Q: The target is an antibiotic biosynthesis monooxygenase family protein from Caulobacteraceae: MTTPVLEIAEFRTTGETSDFVAAAEAITPWLAAQPGFRARRLAQIEEGAWIDCVEWDDMESAKSAADRIMETDTAASFMARIDFSSLTMRHARIVISR

The starting binder is a nanobody: QVQLQESGGGLVQPGGSLRLSCAASGFIGSTSIMSWVRQAPGEGREWVSRIIVGVGLTYYADSVKGRFTIARDNVKNTLYLLMDSLKSDDTAVYYCARTDIYNLNNDDAEYWGQGTQVTVSS

Folding the sequences together gives this model.
């Protein structure tokens, strides 16, 4: 049985918003190719503050993708623009989906 | 299981330099975050520097930026902190710590070393 999960990252960014959004968009093709990827929504809470939410088939898919992305150059530009001290990460089981 | 052991602390004069080492045993994966954290007498713990192992990105507290350098040797499985231009305010026990990007909400690392004393005194 698979249990779909939301991977929720909250963080602040450094530098220009347009540069960050471009870097974030650049990793979407890589994410979409990962086993278990469902969807991604990047949302702005306020100036310089963001939620990046990725839906996965299950927790194993989310963790495997995280391992792979950390070993690639694909994520480097994106992660370099994040204020690491502000970053939180959570996973939540999807109970209702419409 | 990960075990961490720091070394390289000691007594140094203001303006001096030290290199701390943290030998890791066990697996350190790409989602691991290795950190240096310090605690001065009577103070809480203060993160000093961090490195995300897989991508190699490094981060520094403002109080040490430009003076300290974090580095990792994948072959030796060892984390370093190169400290230059040391000040009396840098006097503390320095800890090597490891956590995972999935545990960033938690101030406590999953694994800690025993600490090494750095004393900056004239």
């Amino acid at each position: 049985m698979t249990t779909p999960v939301l991977e929720i990252a909250e963080f602040r960014t450094t530098g220009e918003t347009s540069d960050f959004v471009a870097a974030a968009e650049a990793i979407t093709p890589w994410l979409a190719a990962q086993p278990g990827f469902r969807a991604r929504r990047l949302a702005q809470i306020e100036e310089g503050a963001w939620i990046d939410c990725v839906e996965w088939d299950d927790m194993e898919s989310a963790k495997s993708a995280a391992d792979r992305i950390m070993e690639t150059d694909t994520a480097a530009s994106f992660m370099a623009r994040i204020d690491f001290s502000s970053l939180t990460m959570r996973h939540a089981r999807i109970v209702i989906s419409r | 299981q990960v075990q961490l052991q720091e070394s390289g602390g000691g007594l140094v004069q203001p303006g001096g330099s030290l290199r701390l080492s943290c030998a890791a045993s066990g697996f350190i994966g790409s989602t691991s975050i290795m950190s240096w954290v310090r605690q001065a007498p009577g103070e809480g713990r203060e993160w000093v520097s961090r490195i995300i192992v897989g991508v190699g990105l490094t981060y520094y507290a403002d109080s040490v930026k430009g003076r300290f350098t974090i580095a990792r040797d994948n072959v030796k499985n060892t984390l370093y902190l190169l400290m230059d231009s040391l000040k009396s305010d840098d006097t503390a026990v320095y800890y090597c710590a490891r956590t995972d990007i999935y545990n960033l909400n938690n101030d406590d690392a999953e694994y800690w070393g025993q600490g090494t004393q750095v004393t900056v005194s004239s």

How does it sit on the target?

A: Every complex here is a computed model, so the binding outcomes are predictions too, with nothing measured. Numbering is sequential along each chain, not by an antibody scheme.

The binder's Ile33 in CDR1 and Arg50, Ile52 and Tyr59 in CDR2 gather around target Phe84. Its Ile52, Val55 and Leu57 cover a nonpolar patch formed by target Met70, Met79 and Ala80. CDR1 also meets target Ala66, Asp67 and Glu71, while CDR3 reaches from that helix to the strand carrying target Met89 and His91.

Q: Any binding penalty from T31D with L57V?

A: Yes, a large predicted penalty. Binder Thr31 rests against target Ala66, and Leu57 against target Met79 and Ala80, but the variant cannot be placed reliably. Aspartate may be repelled by target Asp67, or valine may be too short to reach its partners. The two effects cannot be separated.

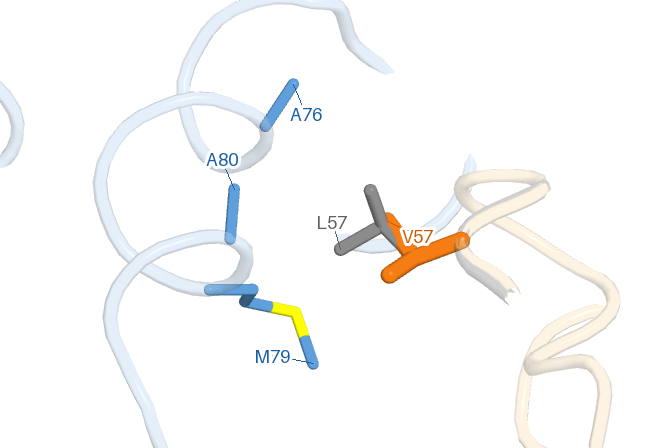
L57V near target Ala76, Met79 and Ala80, with the variant laid onto the earlier pose, the old side chain gray, the new one orange and target residues blue. Here and below, any dashes link polar atoms that lie close in one sampled model; a bond that most other predictions lack is treated as absent in the text.

Q: If we introduce V55T, should we expect the binder to improve?

A: No, expect a decline. Binder Val55 touches target Met70, and their backbones share a hydrogen bond. With threonine the pose is uncertain. The shapes are similar, so a hydroxyl probably suits this nonpolar spot less well than a methyl.

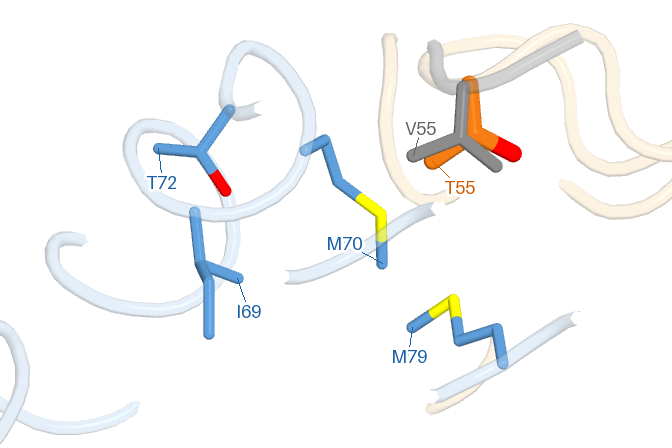
V55T beside target Ile69, Met70, Thr72 and Met79.

Q: Would a variant with R50W and I52F beat the working design, which is still the starting one?

A: Probably not; it is predicted to fall short. Both original residues contact target Phe84, and Ile52 also meets target Met79. The variant has no dependable pose. Two added aromatic side chains may crowd the area, though either could be responsible.

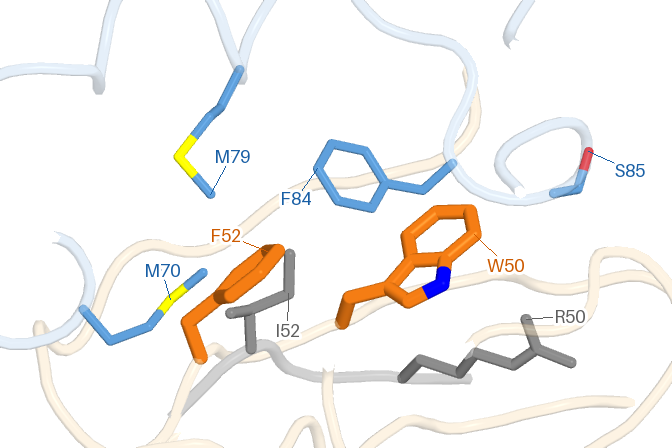
R50W and I52F with target Met70, Met79, Phe84 and Ser85.

Q: Is there a binding cost to V55Y?

A: Yes, a heavy one is predicted. Valine's fit against target Met70 gives way to an unresolved binding position, perhaps because the much larger ring is hard to accommodate.

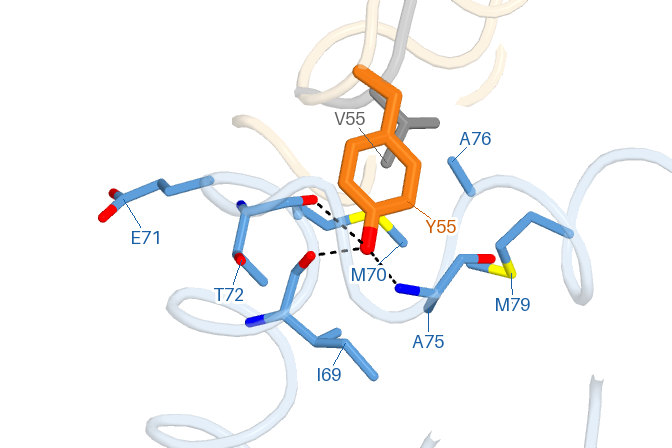
V55Y among target Ile69, Met70, Glu71, Thr72, Ala75, Ala76 and Met79.

Q: Should we expect an improvement from L104I in CDR3?

A: No, expect no meaningful change. Leucine contacts target Phe84 and Leu87, whereas isoleucine lies along target Leu87, Thr88 and Met89, forming a backbone hydrogen bond with the last. Binder Asn105 meanwhile loses its bond to that residue. Gains and losses seem to cancel, and Leu104 stays.

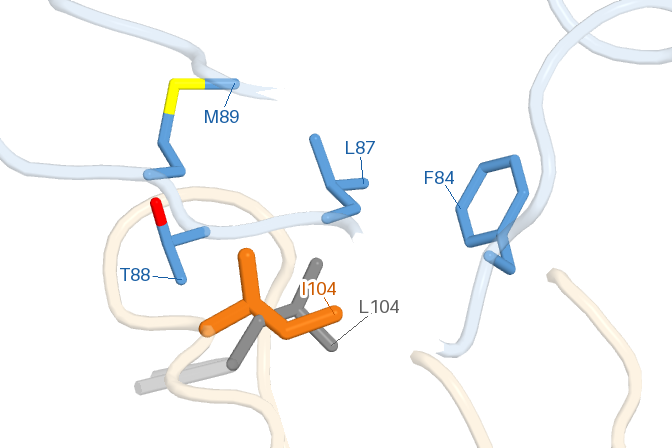
L104I beside target Phe84, Leu87, Thr88 and Met89.

Q: Assuming T31S were built, would it outbind the working design?

A: Probably not; they are predicted to be about even. Serine keeps threonine's contact with target Ala66 and adds hydrogen bonding to target Asp67. However, binder Ser30 swaps its bond to target Asp67 for one to Glu71, and binder Asn105 loses its bond to target Met89. This looks like a reshuffle, and Thr31 stays.

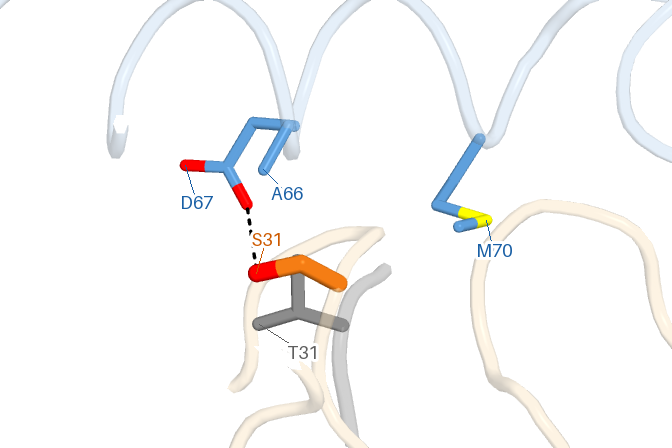
T31S with target Ala66, Asp67 and Met70.

Q: Any penalty from combining I52Y and Y102R?

A: Yes, a severe one in the prediction. Binder Tyr102 lies against target Met59, Lys63, Ala66 and His91 and hydrogen-bonds to the helix backbone, while binder Ile52 meets target Met79 and Phe84. No trustworthy pose remains. Losing the ring at 102 or adding bulk at 52 could each explain it.

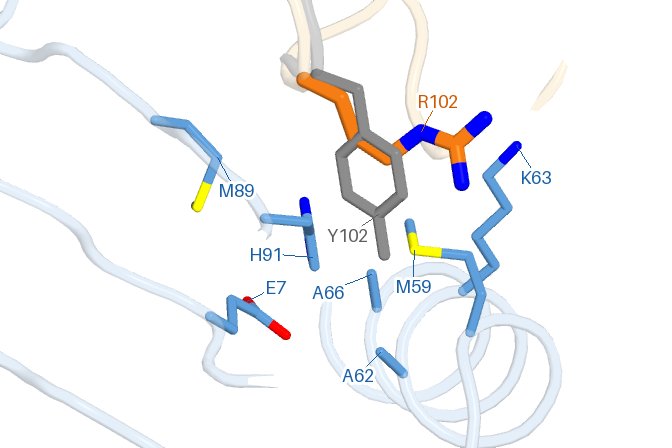
Y102R, with the variant laid onto the earlier pose, near target Glu7, Met59, Ala62, Lys63, Ala66, Met89 and His91.

Q: If we introduce V55S, should binding improve?

A: No, expect a steep decline. The binder no longer settles convincingly on the target. Small, polar serine presumably lacks the nonpolar surface that valine offers target Met70.

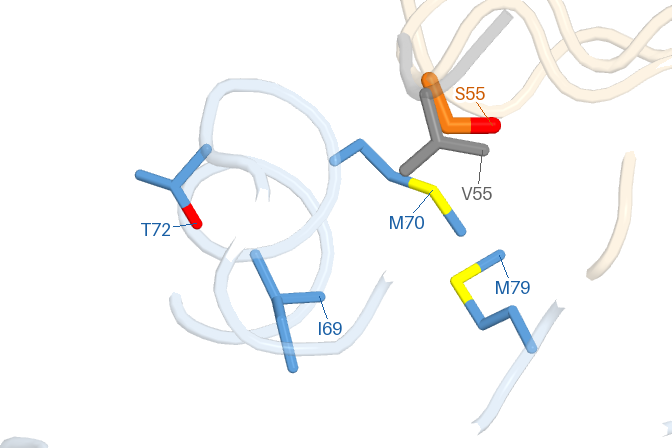
V55S beside target Ile69, Met70, Thr72 and Met79.

Q: Would G29R together with R50A beat the working design?

A: Most likely, yes; predicted binding improves. Binder Gly29 has no steady contact, but arginine there forms a salt bridge with target Asp67. Ala50 still touches target Phe84, and the binder's framework Trp47 now meets that ring as Ile52 leaves it. Charge pairing, reduced crowding or both may help. Both substitutions are carried forward.

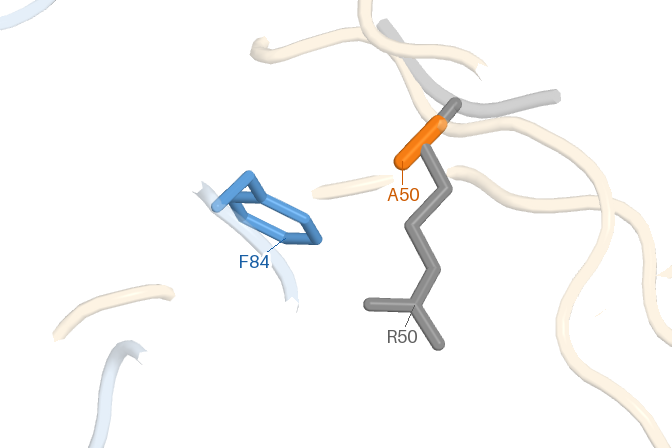
R50A next to target Phe84.

Q: Does A50I then carry a binding penalty?

A: Yes, a penalty is predicted. Alanine fits against target Phe84, but isoleucine leaves the pose in doubt. A branched side chain may take up room that the target's ring needs.

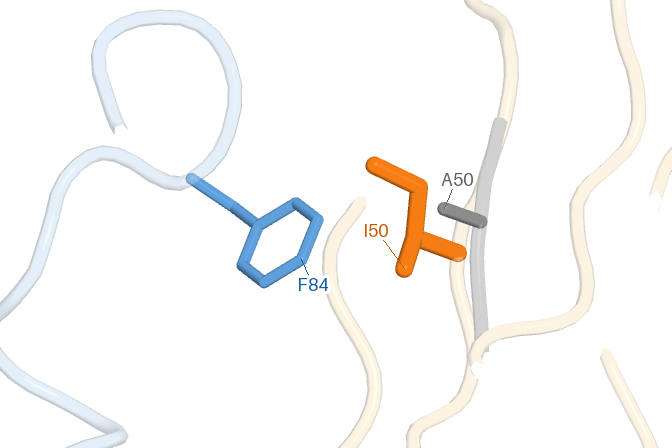
A50I next to target Phe84.

Q: With Arg29 and Ala50 in place, should we expect V55Y to help?

A: No, expect a decline. Tyrosine contacts target Met70, Ala75 and Ala76 and hydrogen-bonds to the backbone of target Ile69. But valine's backbone bond to target Met70 is gone, as is binder Ser30's bond to target Asp67. Fitting the ring apparently costs more than it returns.

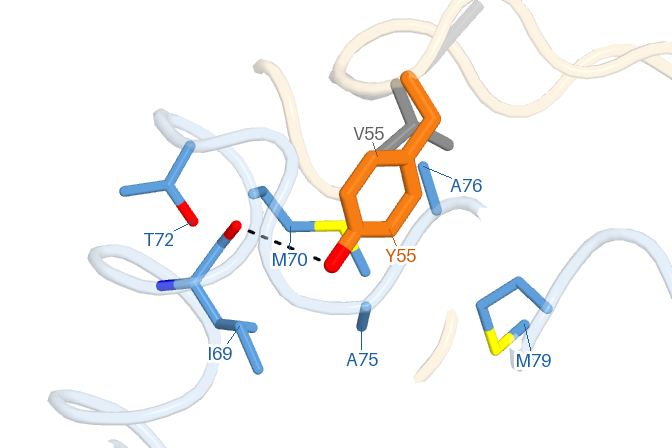
V55Y among target Ile69, Met70, Thr72, Ala75, Ala76 and Met79.

Q: If S30G were built, would it bind better than the working design?

A: Most likely, yes, according to the prediction. Serine bonds to the backbone of target Asp67 and touches Glu71, while glycine only grazes target Met70. Binder Ile52 gains contact with that methionine. The contacts alone hardly explain the gain, though glycine may let the loop settle more easily. Gly30 is kept.

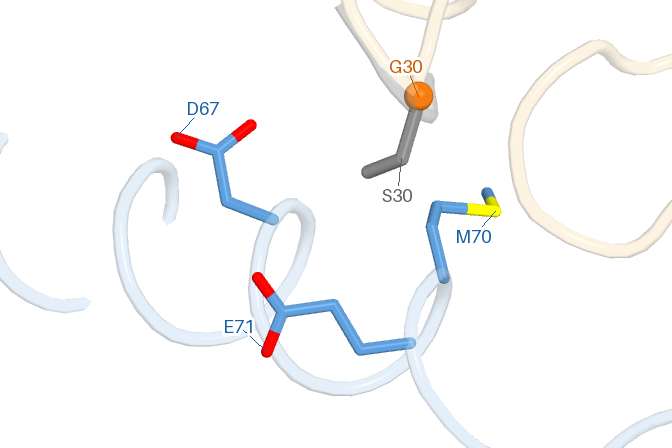
S30G with target Asp67, Met70 and Glu71.

Q: Any binding penalty from I52Q?

A: Yes, a large one is expected. Isoleucine sits against target Met70, and with glutamine no clear binding position emerges. A polar amide is probably a poor partner for this methionine-rich patch.

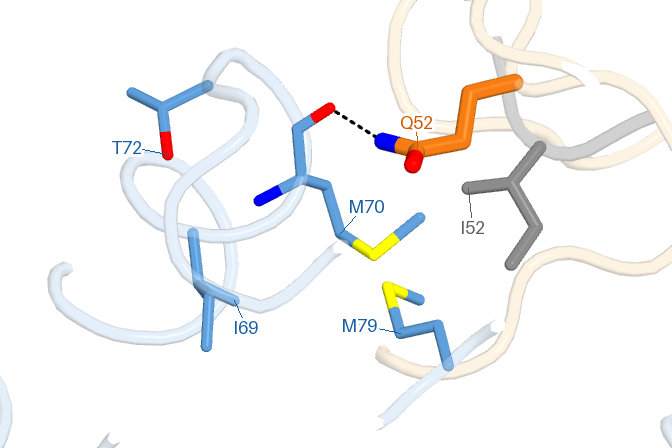
I52Q near target Ile69, Met70, Thr72 and Met79.

Q: Should we expect N106Y to improve the binder?

A: No, expect it to weaken. Binder Asn106 brushes target Ser85, Ser86 and Leu87, and tyrosine finds no lasting contact. The rigid ring may be unable to turn toward that surface.

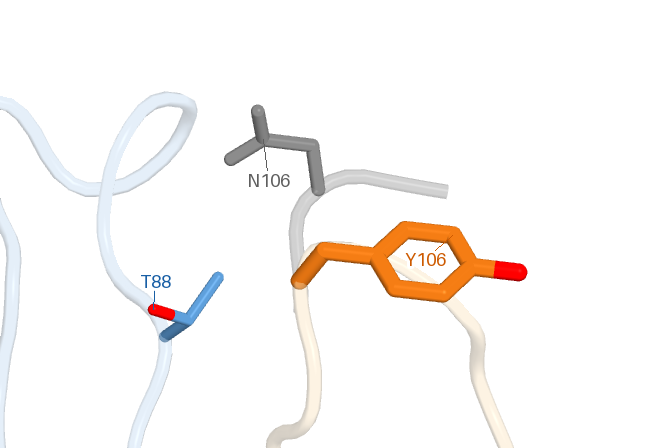
N106Y near target Thr88, with the old binder laid onto the new pose.

Q: Would a variant carrying G54I and Y102V outdo the working design?

A: Probably not; predicted binding falls far short. Binder Gly54 just skims target Met70, while Tyr102 engages target Lys63, Ala66 and His91. The variant's placement is unreliable. Valine may lack the ring's reach, or isoleucine may strain CDR2, but neither substitution is tested alone.

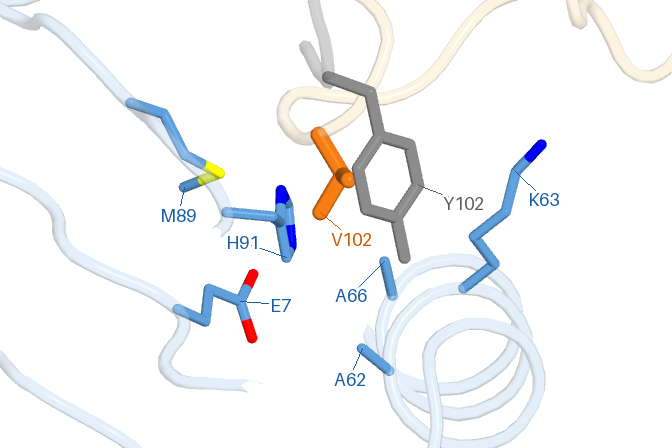
Y102V among target Glu7, Ala62, Lys63, Ala66, Met89 and His91.

Q: Is there a binding cost to R29K?

A: None is predicted, and no bonus either. Lysine preserves arginine's salt bridge to target Asp67, suggesting that either positive side chain serves. Arg29 stays.

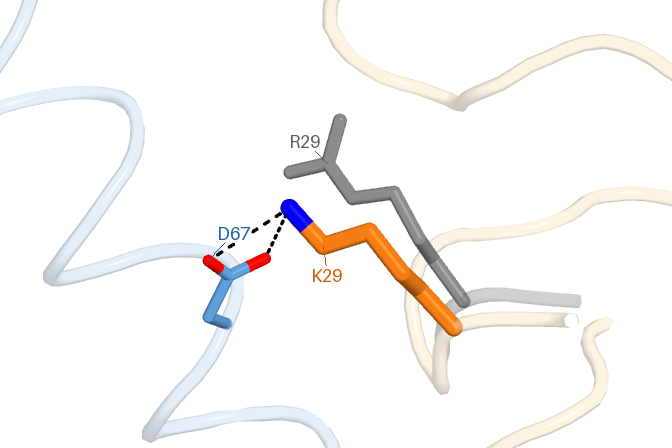
R29K beside target Asp67.

Q: If we introduce N106Q, should we expect better binding?

A: Yes, an improvement is expected. Where asparagine makes only glancing contact, glutamine rests on target Phe84 and Ser85 and hydrogen-bonds to the Phe84 backbone. Its extra methylene plausibly supplies the reach. Elsewhere, binder Thr31 and Val55 shift to target Glu71, binder Ile33 gains target Met70, and the Arg29 salt bridge is lost. Gln106 joins the working design.

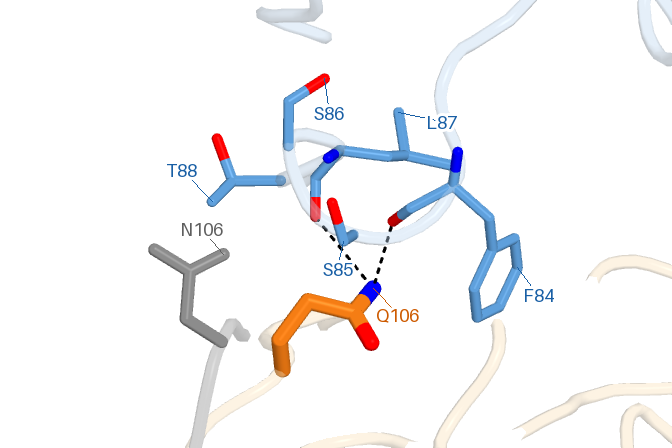
N106Q with target Phe84, Ser85, Ser86, Leu87 and Thr88.

Q: Assuming G30H were built, would it beat the working design?

A: Probably not; it is predicted to trail by a wide margin. Histidine presses against target Met70 and Glu71, which glycine scarcely reaches. The Arg29 salt bridge returns, but binder Thr31, Ile33 and Val55 give up their newly gained contacts. The added bulk may push the binder back toward its earlier seating.

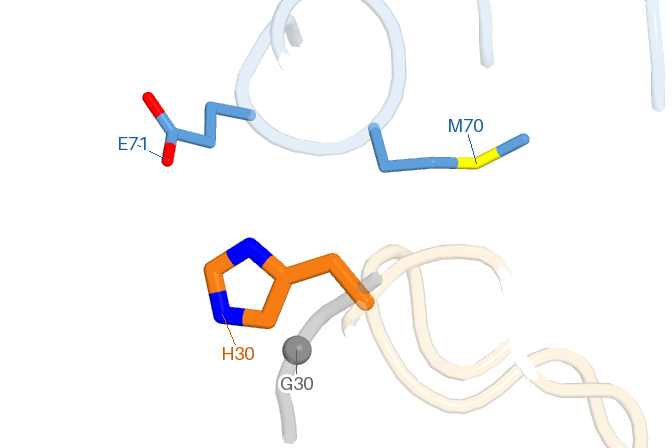
G30H beside target Met70 and Glu71.

Q: Which design comes out best overall?

A: The one carrying G29R, S30G, R50A and N106Q. It is predicted to bind far better than the start, and its interface is modelled with confidence.

Its sequence is: QVQLQESGGGLVQPGGSLRLSCAASGFIRGTSIMSWVRQAPGEGREWVSAIIVGVGLTYYADSVKGRFTIARDNVKNTLYLLMDSLKSDDTAVYYCARTDIYNLNQDDAEYWGQGTQVTVSS

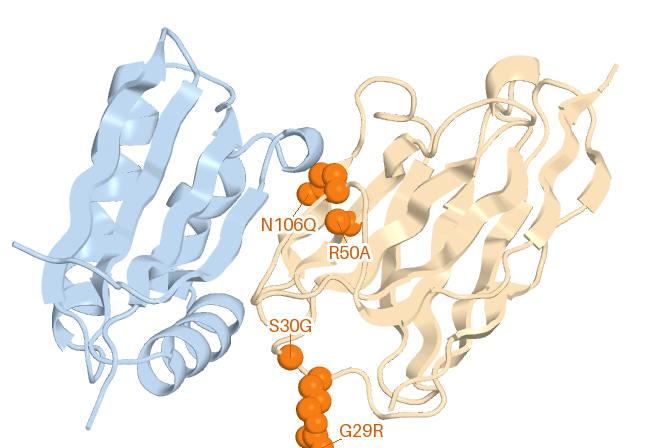
The final complex, with the target pale blue, the binder pale orange and side chains that differ from the start as orange spheres.

Q: What does this target want from a binder?

A: The predictions favor closely fitted nonpolar cover for target Phe84, Met70 and Met79. The binder's Ile33, Trp47, Ala50 and Tyr59 surround the phenylalanine, while its Ile52, Leu57 and Ile101 help cover the methionines. At binder position 55, valine does better than threonine, serine or tyrosine.

In CDR3, they favor glutamine at 106, whose amide can reach the target backbone, and accept leucine or isoleucine at 104 beside the target strand. Binder Tyr102 spans helix and strand and looks worth keeping, although its replacements only appear alongside other substitutions.

In CDR1, they favor glycine at 30. Arginine and lysine do about equally well at 29, but the best design lacks their salt bridge, so it appears dispensable.

The predictions argue against bulk at binder position 30, isoleucine in place of alanine at 50, and polar replacements at 52 or 55. They also give little reason to chase a new contact if it disturbs the fit of the neighboring residues.